# Mutational analysis of a nanobody designed against a halobacterial aldolase

The starting design was a 124-residue nanobody (VHH) that sat across a patch of helices and loops on an aldolase from Halobacteria. All structures and effects on binding described here were computed, not measured.

Target sequence: MSRENKVRERLESGGNVLGARAETMSPVLVEVYGRLGYDFVWLDFEHAGASPYDSTALDPLVRAAESTDIELLVRVPHGEPPLVHKVLDAGVSTLLVPRVESADQVERAVRAARFEFDGEPGDRGWGGGRPTAWGADAENFTERQDEQVLVGAMIESAAAVADVEEILSVPHLGFAFIGANDLSVSLGHPQETDHPEVVDAIERIESACLDANVPFGAPKHDTDAAAAALEDGYSVLRVGDEVGSVREVLGDRLEALR

Starting nanobody: QVQLQESGGGLVQAGGSLRLSCTVSGRGVIKRLMGWFRQAAGKGREFVAAMRGSGGKTYHTDSVKGRFTISKDSAKNTMYLQMNSLKPEDTAVYYCAHYARAKDIEDPSSVANWGQGTQVTVSS

Predicted starting complex, target first:
């Protein structure tokens, strides 16, 4: 039986999800995050070394996630159909598309992820694989997959901000994620995420998401900032990362003993 | 899951006032697009008012515009409907609503979560 996408369920019921990045893409770390009770593990195939086209690299991560009932949130390098199909057929259910510039780009990715789109045929093909339990569980497969798959879009460019209401109106878009660093570069203020133009753009994204009831998120590594974001209506928070946490905790221990 | 609980209904004379409250569970849910619907006996649920979380923009159906005011208190996780100059035609069960994403605000099928409702009865 295919498992439920609990991140999608929680977002659709108005809840919040918290996750952490696993830079080394270790199945052991996926299990650890799952046992800690995180809602998702962030796997970054846009800036990290593993290829999302390699199902043999994804398989142990999906198995680790299934073993602890944690969701993999996979940031793909793009939302083109061959990649979207490959990742979903490997058993990933939650995708994040970076560098979105228009509603048409988002729609193309969402169509690629779905068998039915807004009353019309989608662009996902029947590939079998893990979601069918390797052929053992195909009953209502297309309907079950369309109920489980969650596609998010990163809003991190001036073009995306300009088109944000249209982006958020794309049928079946599951959530938005604010990329403040890339947004600051796109607005001409690199690394100045507290510049007034960047702050205004972020507030526009926040307002549009709240008004459309589209779940939205951002990285929030400071606990007080994360708590404040939840009170302000953020629903998807990446609250930490693997490498930085190891460096901080084990580095502090070493320094304290020398 | 989002949970909504209405209160403040009751019996009131025509021309009178009532204030409905909707307590909202979930961090930040009060900041989202939310609204009020009503259902008179034997009829479907009808849109009354909605309020966006950002900027405080509000929408009211024509028959209540100028008489009803929707508002929120984010600190109390509570949405309000102030109903003034009540008419017998306003008699209905009033429901707090949390919308599904990117939907028509006047269509009941656009609502993801409903409260249990509170009865408002306006006598002549």
């Amino acid at each position: 039986m295919s498992r439920e996408n609990k991140v999608r369920e929680r977002l659709e019921s108005g809840g919040n999800v918290l996750g952490a990045r696993a830079e080394t893409m270790s199945p052991v770390l996926v299990e650890v995050y799952g046992r800690l009770g995180y809602d998702f593990v962030w796997l970054d195939f846009e800036h990290a070394g593993a290829s999302p086209y390699d199902s043999t690299a994804l398989d142990p991560l999906v198995r680790a996630a299934e073993s602890t009932d944690i969701e993999l949130l996979v940031r793909v390098p793009h939302g083109e159909p061959p990649l979207v199909h490959k990742v979903l057929d490997a058993g990933v259910s939650t995708l994040l598309v970076p560098r979105v510039e228009s509603a048409d780009q988002v729609e193309r990715a969402v169509r690629a992820a779905r068998f039915e789109f807004d009353g019309e045929p989608g662009d996902r093909g029947w590939g079998g694989g893990r979601p069918t339990a390797w052929g053992a569980d195909a009953e209502n497969f297309t309907e079950r997959q369309d109920e489980q798959v969650l596609v998010g879009a990163m809003i991190e460019s001036a073009a995306a901000v300009a088109d944000v209401e249209e982006i958020l109106s794309v049928p079946h878009l599951g959530f938005a994620f604010i990329g403040a660093n890339d947004l600051s570069v796109s607005l001409g203020h690199p690394q100045e995420t507290d510049h007034p133009e960047v702050v205004d753009a972020i507030e526009r994204i926040e307002s549009a998401c709240l008004d459309a009831n589209v779940p939205f998120g951002a990285p929030k590594h400071d606990t007080d900032a994360a708590a404040a974001a939840l009170e302000d209506g953020y629903s998807v928070l990446r609250v930490g990362d693997e490498v930085g946490s190891v460096r901080e905790v084990l580095g502090d221990r070493l320094e304290a003993l020398r | 899951q989002v949970q909504l609980q209405e209160s403040g209904g009751g019996l009131v004379q025509a021309g009178g006032s009532l204030r409905l409250s909707c307590t909202v569970s979930g961090r930040g849910v009060i900041k989202r697009l939310m609204g009020w619907f009503r259902q008179a006996a034997g009829k479907g649920r009808e849109f009354v008012a909605a309020m966006r979380g950002s900027g405080g923009k509000t929408y009211h159906t024509d028959s209540v515009k100028g008489r009803f005011t929707i508002s929120k208190d984010s600190a109390k996780n509570t949405m309000y409907l102030q109903m003034n100059s009540l008419k017998p035609e306003d008699t209905a069960v009033y429901y707090c609503a949390h919308y599904a994403r990117a939907k028509d605000i006047e269509d009941p099928s656009s609502v993801a979560n409903w409260g249990q409702g509170t009865q408002v009865t306006v006598s002549s």

Residues are numbered sequentially along each chain, not by an antibody scheme. In the binder's CDR1, Arg27 formed a salt bridge with target Glu231, Lys31 formed another with target Asp232, and Arg32 hydrogen-bonded to target Gly14 and Ser235. CDR2 met the target helix bearing Ser207 and Asp211. From CDR3, Tyr99 and Ala102 used their backbones to bond to target Asn213 and Ala212, while Arg101 reached the backbone of target Leu168 and Leu173.

Each mutant was made from, and compared with, the current lead, initially the starting design.

## R52N and S54H

The CDR2 pair R52N and S54H left predicted binding about unchanged. Binder Asn52 hydrogen-bonded to target Asp211, which the arginine had rested against. His54 lay against target Leu210, giving up the serine's contact with Ser207 and its bond to Asp211. Small gains and losses elsewhere may have balanced out, and the pair was not kept.

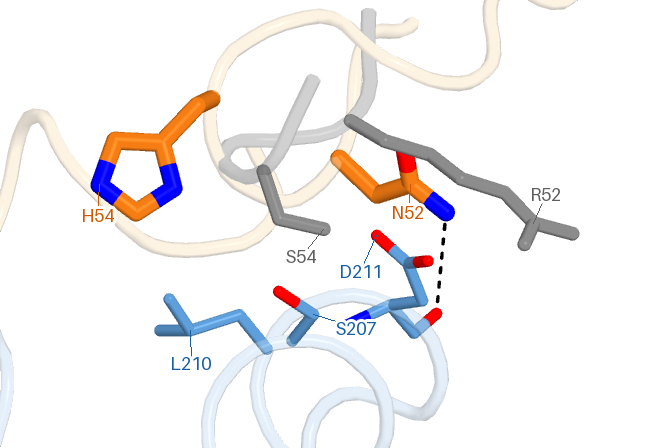
R52N and S54H near target Ser207, Leu210 and Asp211, with old side chains in gray, new ones in orange and target residues in blue. The close-ups each come from a single predicted structure, whose polar contacts are dashed; the discussion ignores those that don't recur across predictions.

## S110N

S110N, in CDR3, ranked level with the current lead and was set aside. Neither serine nor asparagine made lasting contact with the target. Elsewhere, binder Ala102 settled against target Ala212 and binder Lys103 formed a salt bridge with target Asp118, without evident benefit.

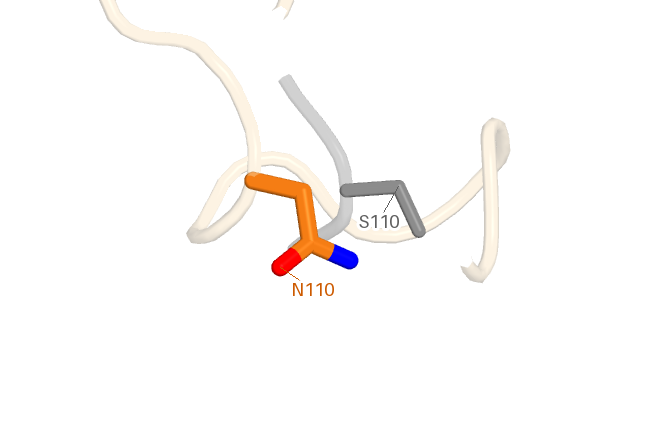
S110N, with no target residue close enough to be drawn.

## Y99H

Y99H, also in CDR3, produced a large predicted loss. The backbone hydrogen bond from this position to target Asn213 survived, so the contacts did not explain the result. The smaller, more polar histidine ring may have supported the binder's loop less well.

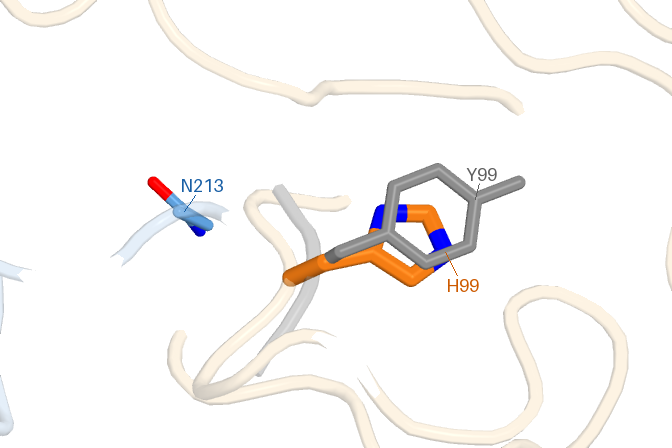
Y99H beside target Asn213.

## L33M

L33M, in CDR1, was computed to be roughly neutral and was not retained. Binder Met33 kept the backbone bond to target Asn213 but lacked the one to Leu210, while binder Arg32 gained a bond to target Asn16. Because position 33 bonded through its main chain, a similar hydrophobic side chain was plausibly an even exchange.

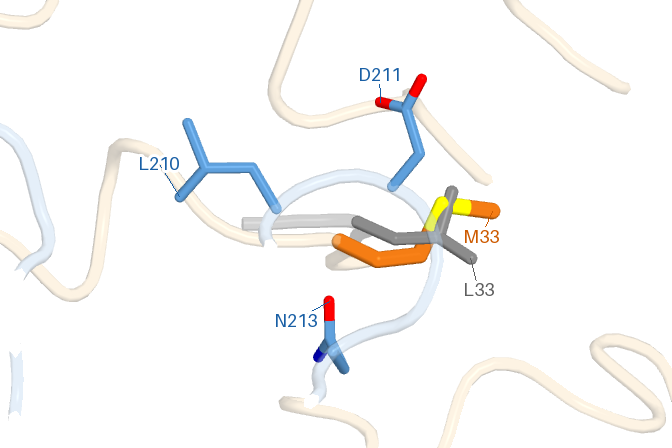
L33M with target Leu210, Asp211 and Asn213.

## R27S and Y99F

Combining R27S in CDR1 with Y99F made little difference to the ranking, and the current lead stood. Binder Ser27 still touched target Leu230 and replaced the salt bridge to Glu231 with a hydrogen bond. Phe99 preserved the backbone bond to target Asn213. In this combination at least, both the arginine's charge and the tyrosine's hydroxyl appeared dispensable.

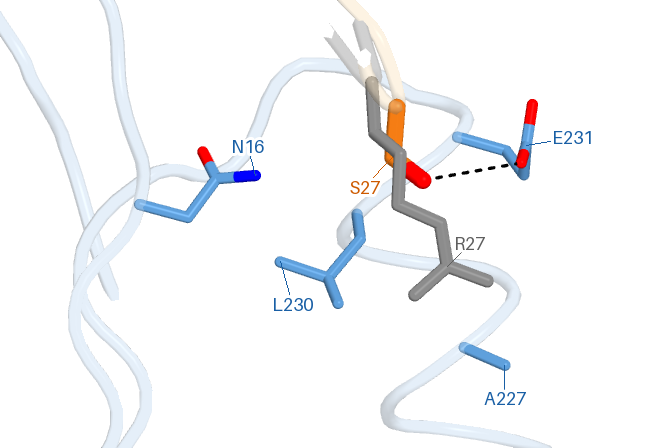
R27S near target Ala227, Leu230 and Glu231.

## G28K and A100Y

The mutant carrying G28K in CDR1 and A100Y in CDR3 was a far poorer predicted binder. Binder Gly28 had grazed target Leu230, Glu231 and Gly233, and Ala100 had grazed target Ala212 and Asn213. With much larger side chains at both sites, the nanobody could not be placed reliably. Crowding was a plausible cause, but neither mutation could be singled out.

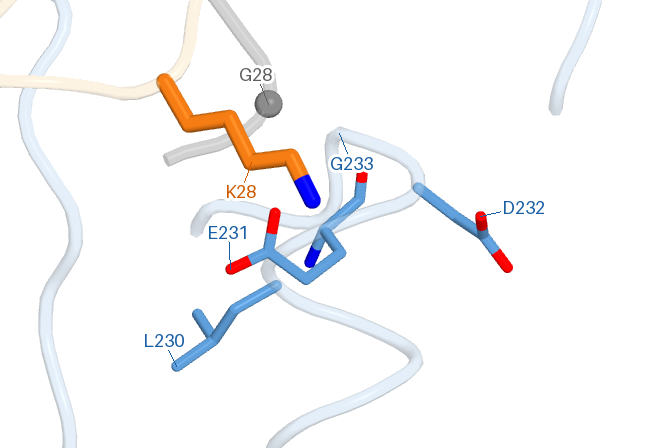
G28K, overlaid on the earlier design's pose, near target Leu230, Glu231, Asp232 and Gly233.

## V29L and R32Y

V29L and R32Y, both in CDR1, together gave a predicted gain, and this mutant became the current lead. Binder Leu29, like the valine, only brushed target Gly14. Tyr32 gave up the arginine's bonds to target Gly14 and Ser235, nestled among Leu210, Asn213, Phe216 and Gly233, and hydrogen-bonded to the Gly233 backbone. An aromatic ring with a polar tip seemed well matched to this partly hydrophobic site, although the mutations were not tested separately.

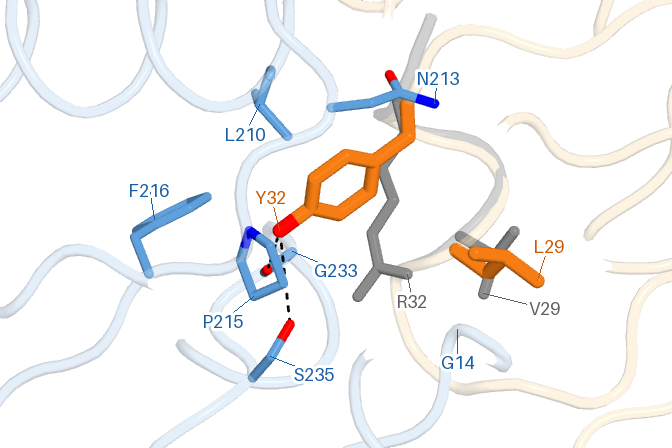
V29L and R32Y with target Gly14, Leu210, Asn213, Phe216 and Gly233.

## G28V and S54R

With G28V and S54R, the design ranked far lower. Binder Gly28 had lain close to the target, and Ser54 had touched target Ser207 while bonding to Asp211 through both backbone and side chain. The mutant had no dependable binding pose. Either enlargement could have been responsible, though histidine had been tolerated at position 54 alongside R52N.

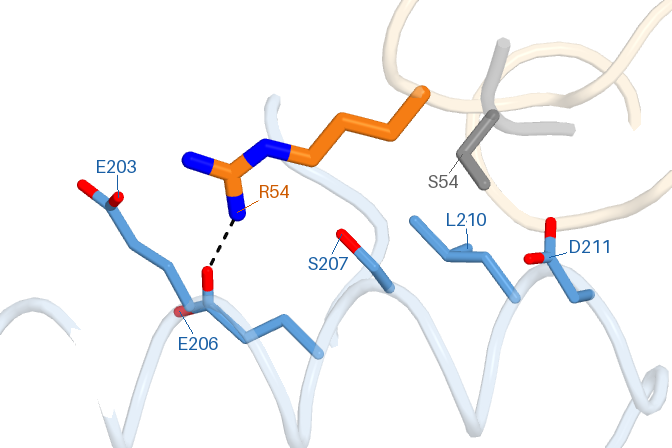
S54R near target Glu206, Ser207, Leu210 and Asp211.

## Y99L

Y99L was computed to be strongly unfavorable. Binder Leu99 lost the backbone bond to target Asn213 and made no other persistent contact. Together with the histidine and phenylalanine mutants, this suggested that a six-membered aromatic ring helped hold CDR3 in shape.

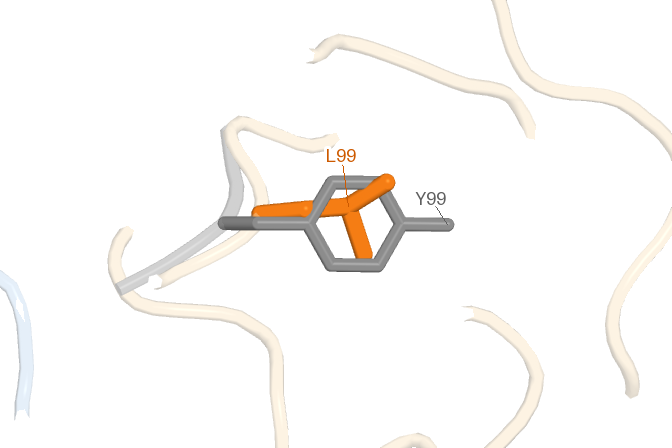
Y99L, with the old binder overlaid on the new pose and no target residue close enough to be drawn.

## G28T

G28T on its own brought a large predicted loss. Binder Thr28 pressed against target Gly233 and the nanobody shifted, separating binder Val2, Arg27 and Lys31 from target Gly14, Leu230 and Leu210, respectively. Position 28 probably had little room for a side chain or needed glycine's backbone flexibility, which would also fit the lysine and valine mutants.

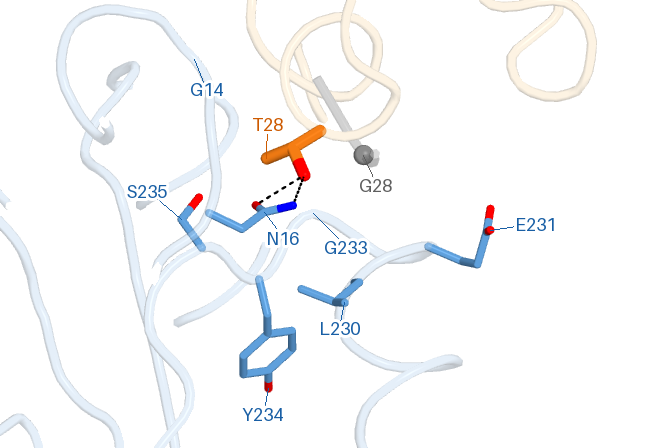
G28T among target Leu230, Glu231, Gly233 and Tyr234.

## R27M

R27M made the design a much poorer predicted binder. In the current lead, binder Arg27 had bonded to the backbone of target Ala227, lain against Leu230 and paired with Glu231. With methionine, no reliable placement emerged. Since serine had been tolerated alongside Y99F, the likely requirement was a polar partner for Glu231, charged or not.

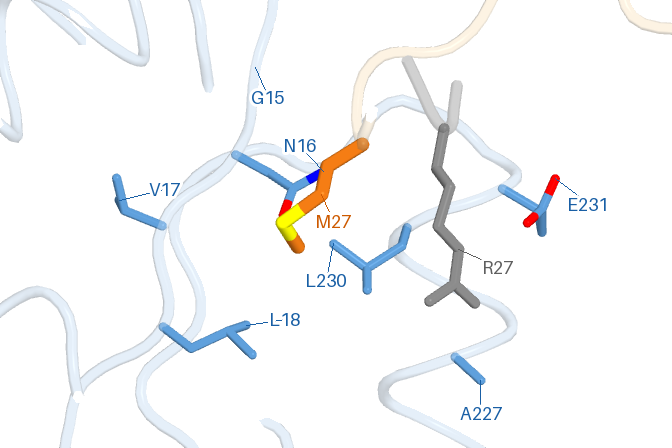
R27M, overlaid on the earlier design's pose, near target Ala227, Leu230 and Glu231.

## R52G

R52G was computed to be favorable and was carried into the current lead. Binder Arg52 had by then only skimmed target Asp211, and glycine made no lasting contact, so no new interaction accounted for the gain. Removing a long, little-used side chain may have let CDR2 settle more easily.

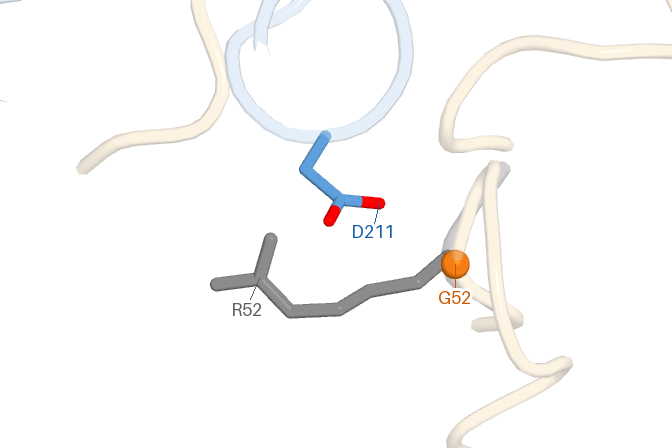
R52G near target Asp211.

## L33M and R101Y

The L33M and R101Y mutant ranked lower than the current lead. Binder Met33 retained the backbone bond to target Asn213. Tyr101 lost the arginine's bonds to the backbone of target Leu168 and Leu173 and its contact with Val214, and merely brushed Ala212 and Asn213. As L33M had been neutral in the starting design, R101Y was the likelier cause; tyrosine cannot match arginine's flexible reach and multiple hydrogen-bond donors.

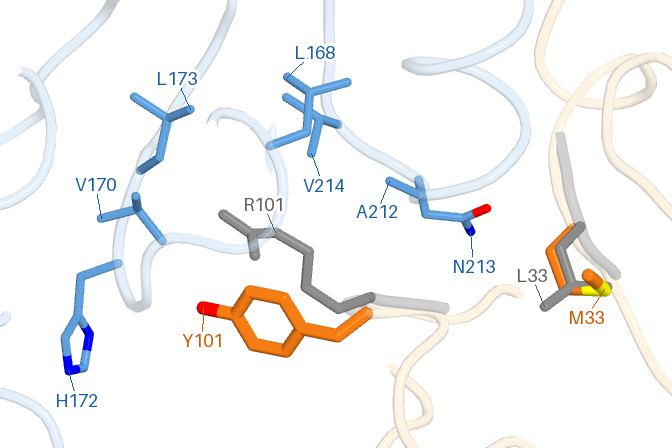
L33M and R101Y with target Leu168, Leu173, Ala212, Asn213 and Val214.

## Y99L and R101Q

Pairing Y99L with R101Q gave a predicted loss. Here binder Leu99 kept its backbone bond to target Asn213. Gln101 still touched target Val214 and bonded to the Leu168 backbone, exchanging the bond to Leu173 for one to Val170. Y99L alone had been more damaging in an earlier lead, so the loss could not be assigned to glutamine.

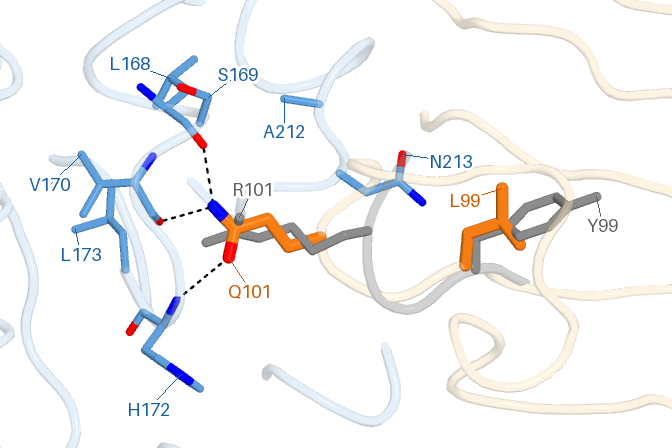
Y99L and R101Q near target Leu168, Val170, Leu173 and Asn213.

## S110N in the updated lead

S110N, made again in a lead containing V29L, R32Y and R52G, yielded a better predicted binder and was kept. Neither residue held a steady contact with the target, leaving the gain unexplained. Its earlier neutrality suggested an indirect effect that depended on the surrounding sequence.

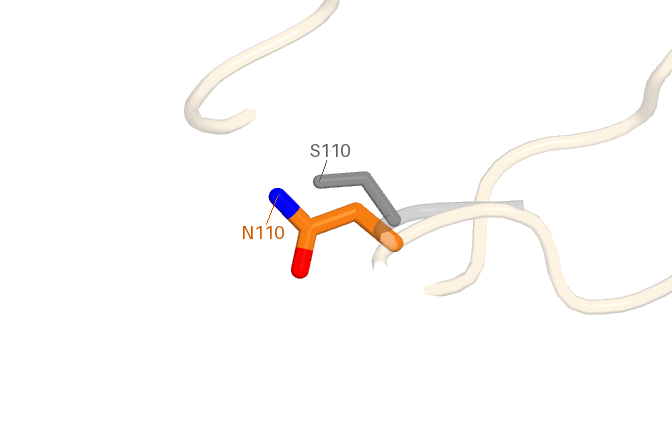
S110N in this mutant, with no target residue close enough to be drawn.

## The final design

The best design carried V29L, R32Y, R52G and S110N. It was a far better predicted binder than the starting design, and its interface was modelled with confidence.

Final nanobody: QVQLQESGGGLVQAGGSLRLSCTVSGRGLIKYLMGWFRQAAGKGREFVAAMGGSGGKTYHTDSVKGRFTISKDSAKNTMYLQMNSLKPEDTAVYYCAHYARAKDIEDPSNVANWGQGTQVTVSS

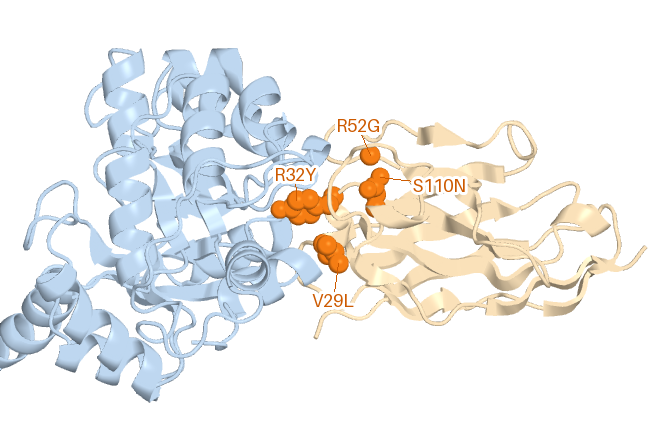
The final complex, with the target in pale blue, the binder in pale orange and side chains that differ from the start as orange spheres.

## What the predictions favored

Much of the modelled interface ran through CDR1. The predictions favored a polar residue at binder position 27 facing target Glu231, and glycine at 28, whose backbone bonded to target Leu230 in the final design. They also favored tyrosine at 32, tested together with Leu29, against target Leu210, Asn213, Phe216 and Gly233.

In CDR2, glycine was preferred to arginine at 52, while Ser54 bonded to target Asp211. CDR3 fared best with tyrosine or possibly phenylalanine at 99, and with Arg101 donating hydrogen bonds to the backbone of target Leu168, Val170 and Leu173. Asn110 helped only in the later lead. The backbones of binder Leu33, Tyr99 and Ala102 held target Asn213 and Ala212.

The predictions argued against adding a side chain at binder position 28, and against methionine at 27, histidine or leucine at 99, and probably tyrosine at 101.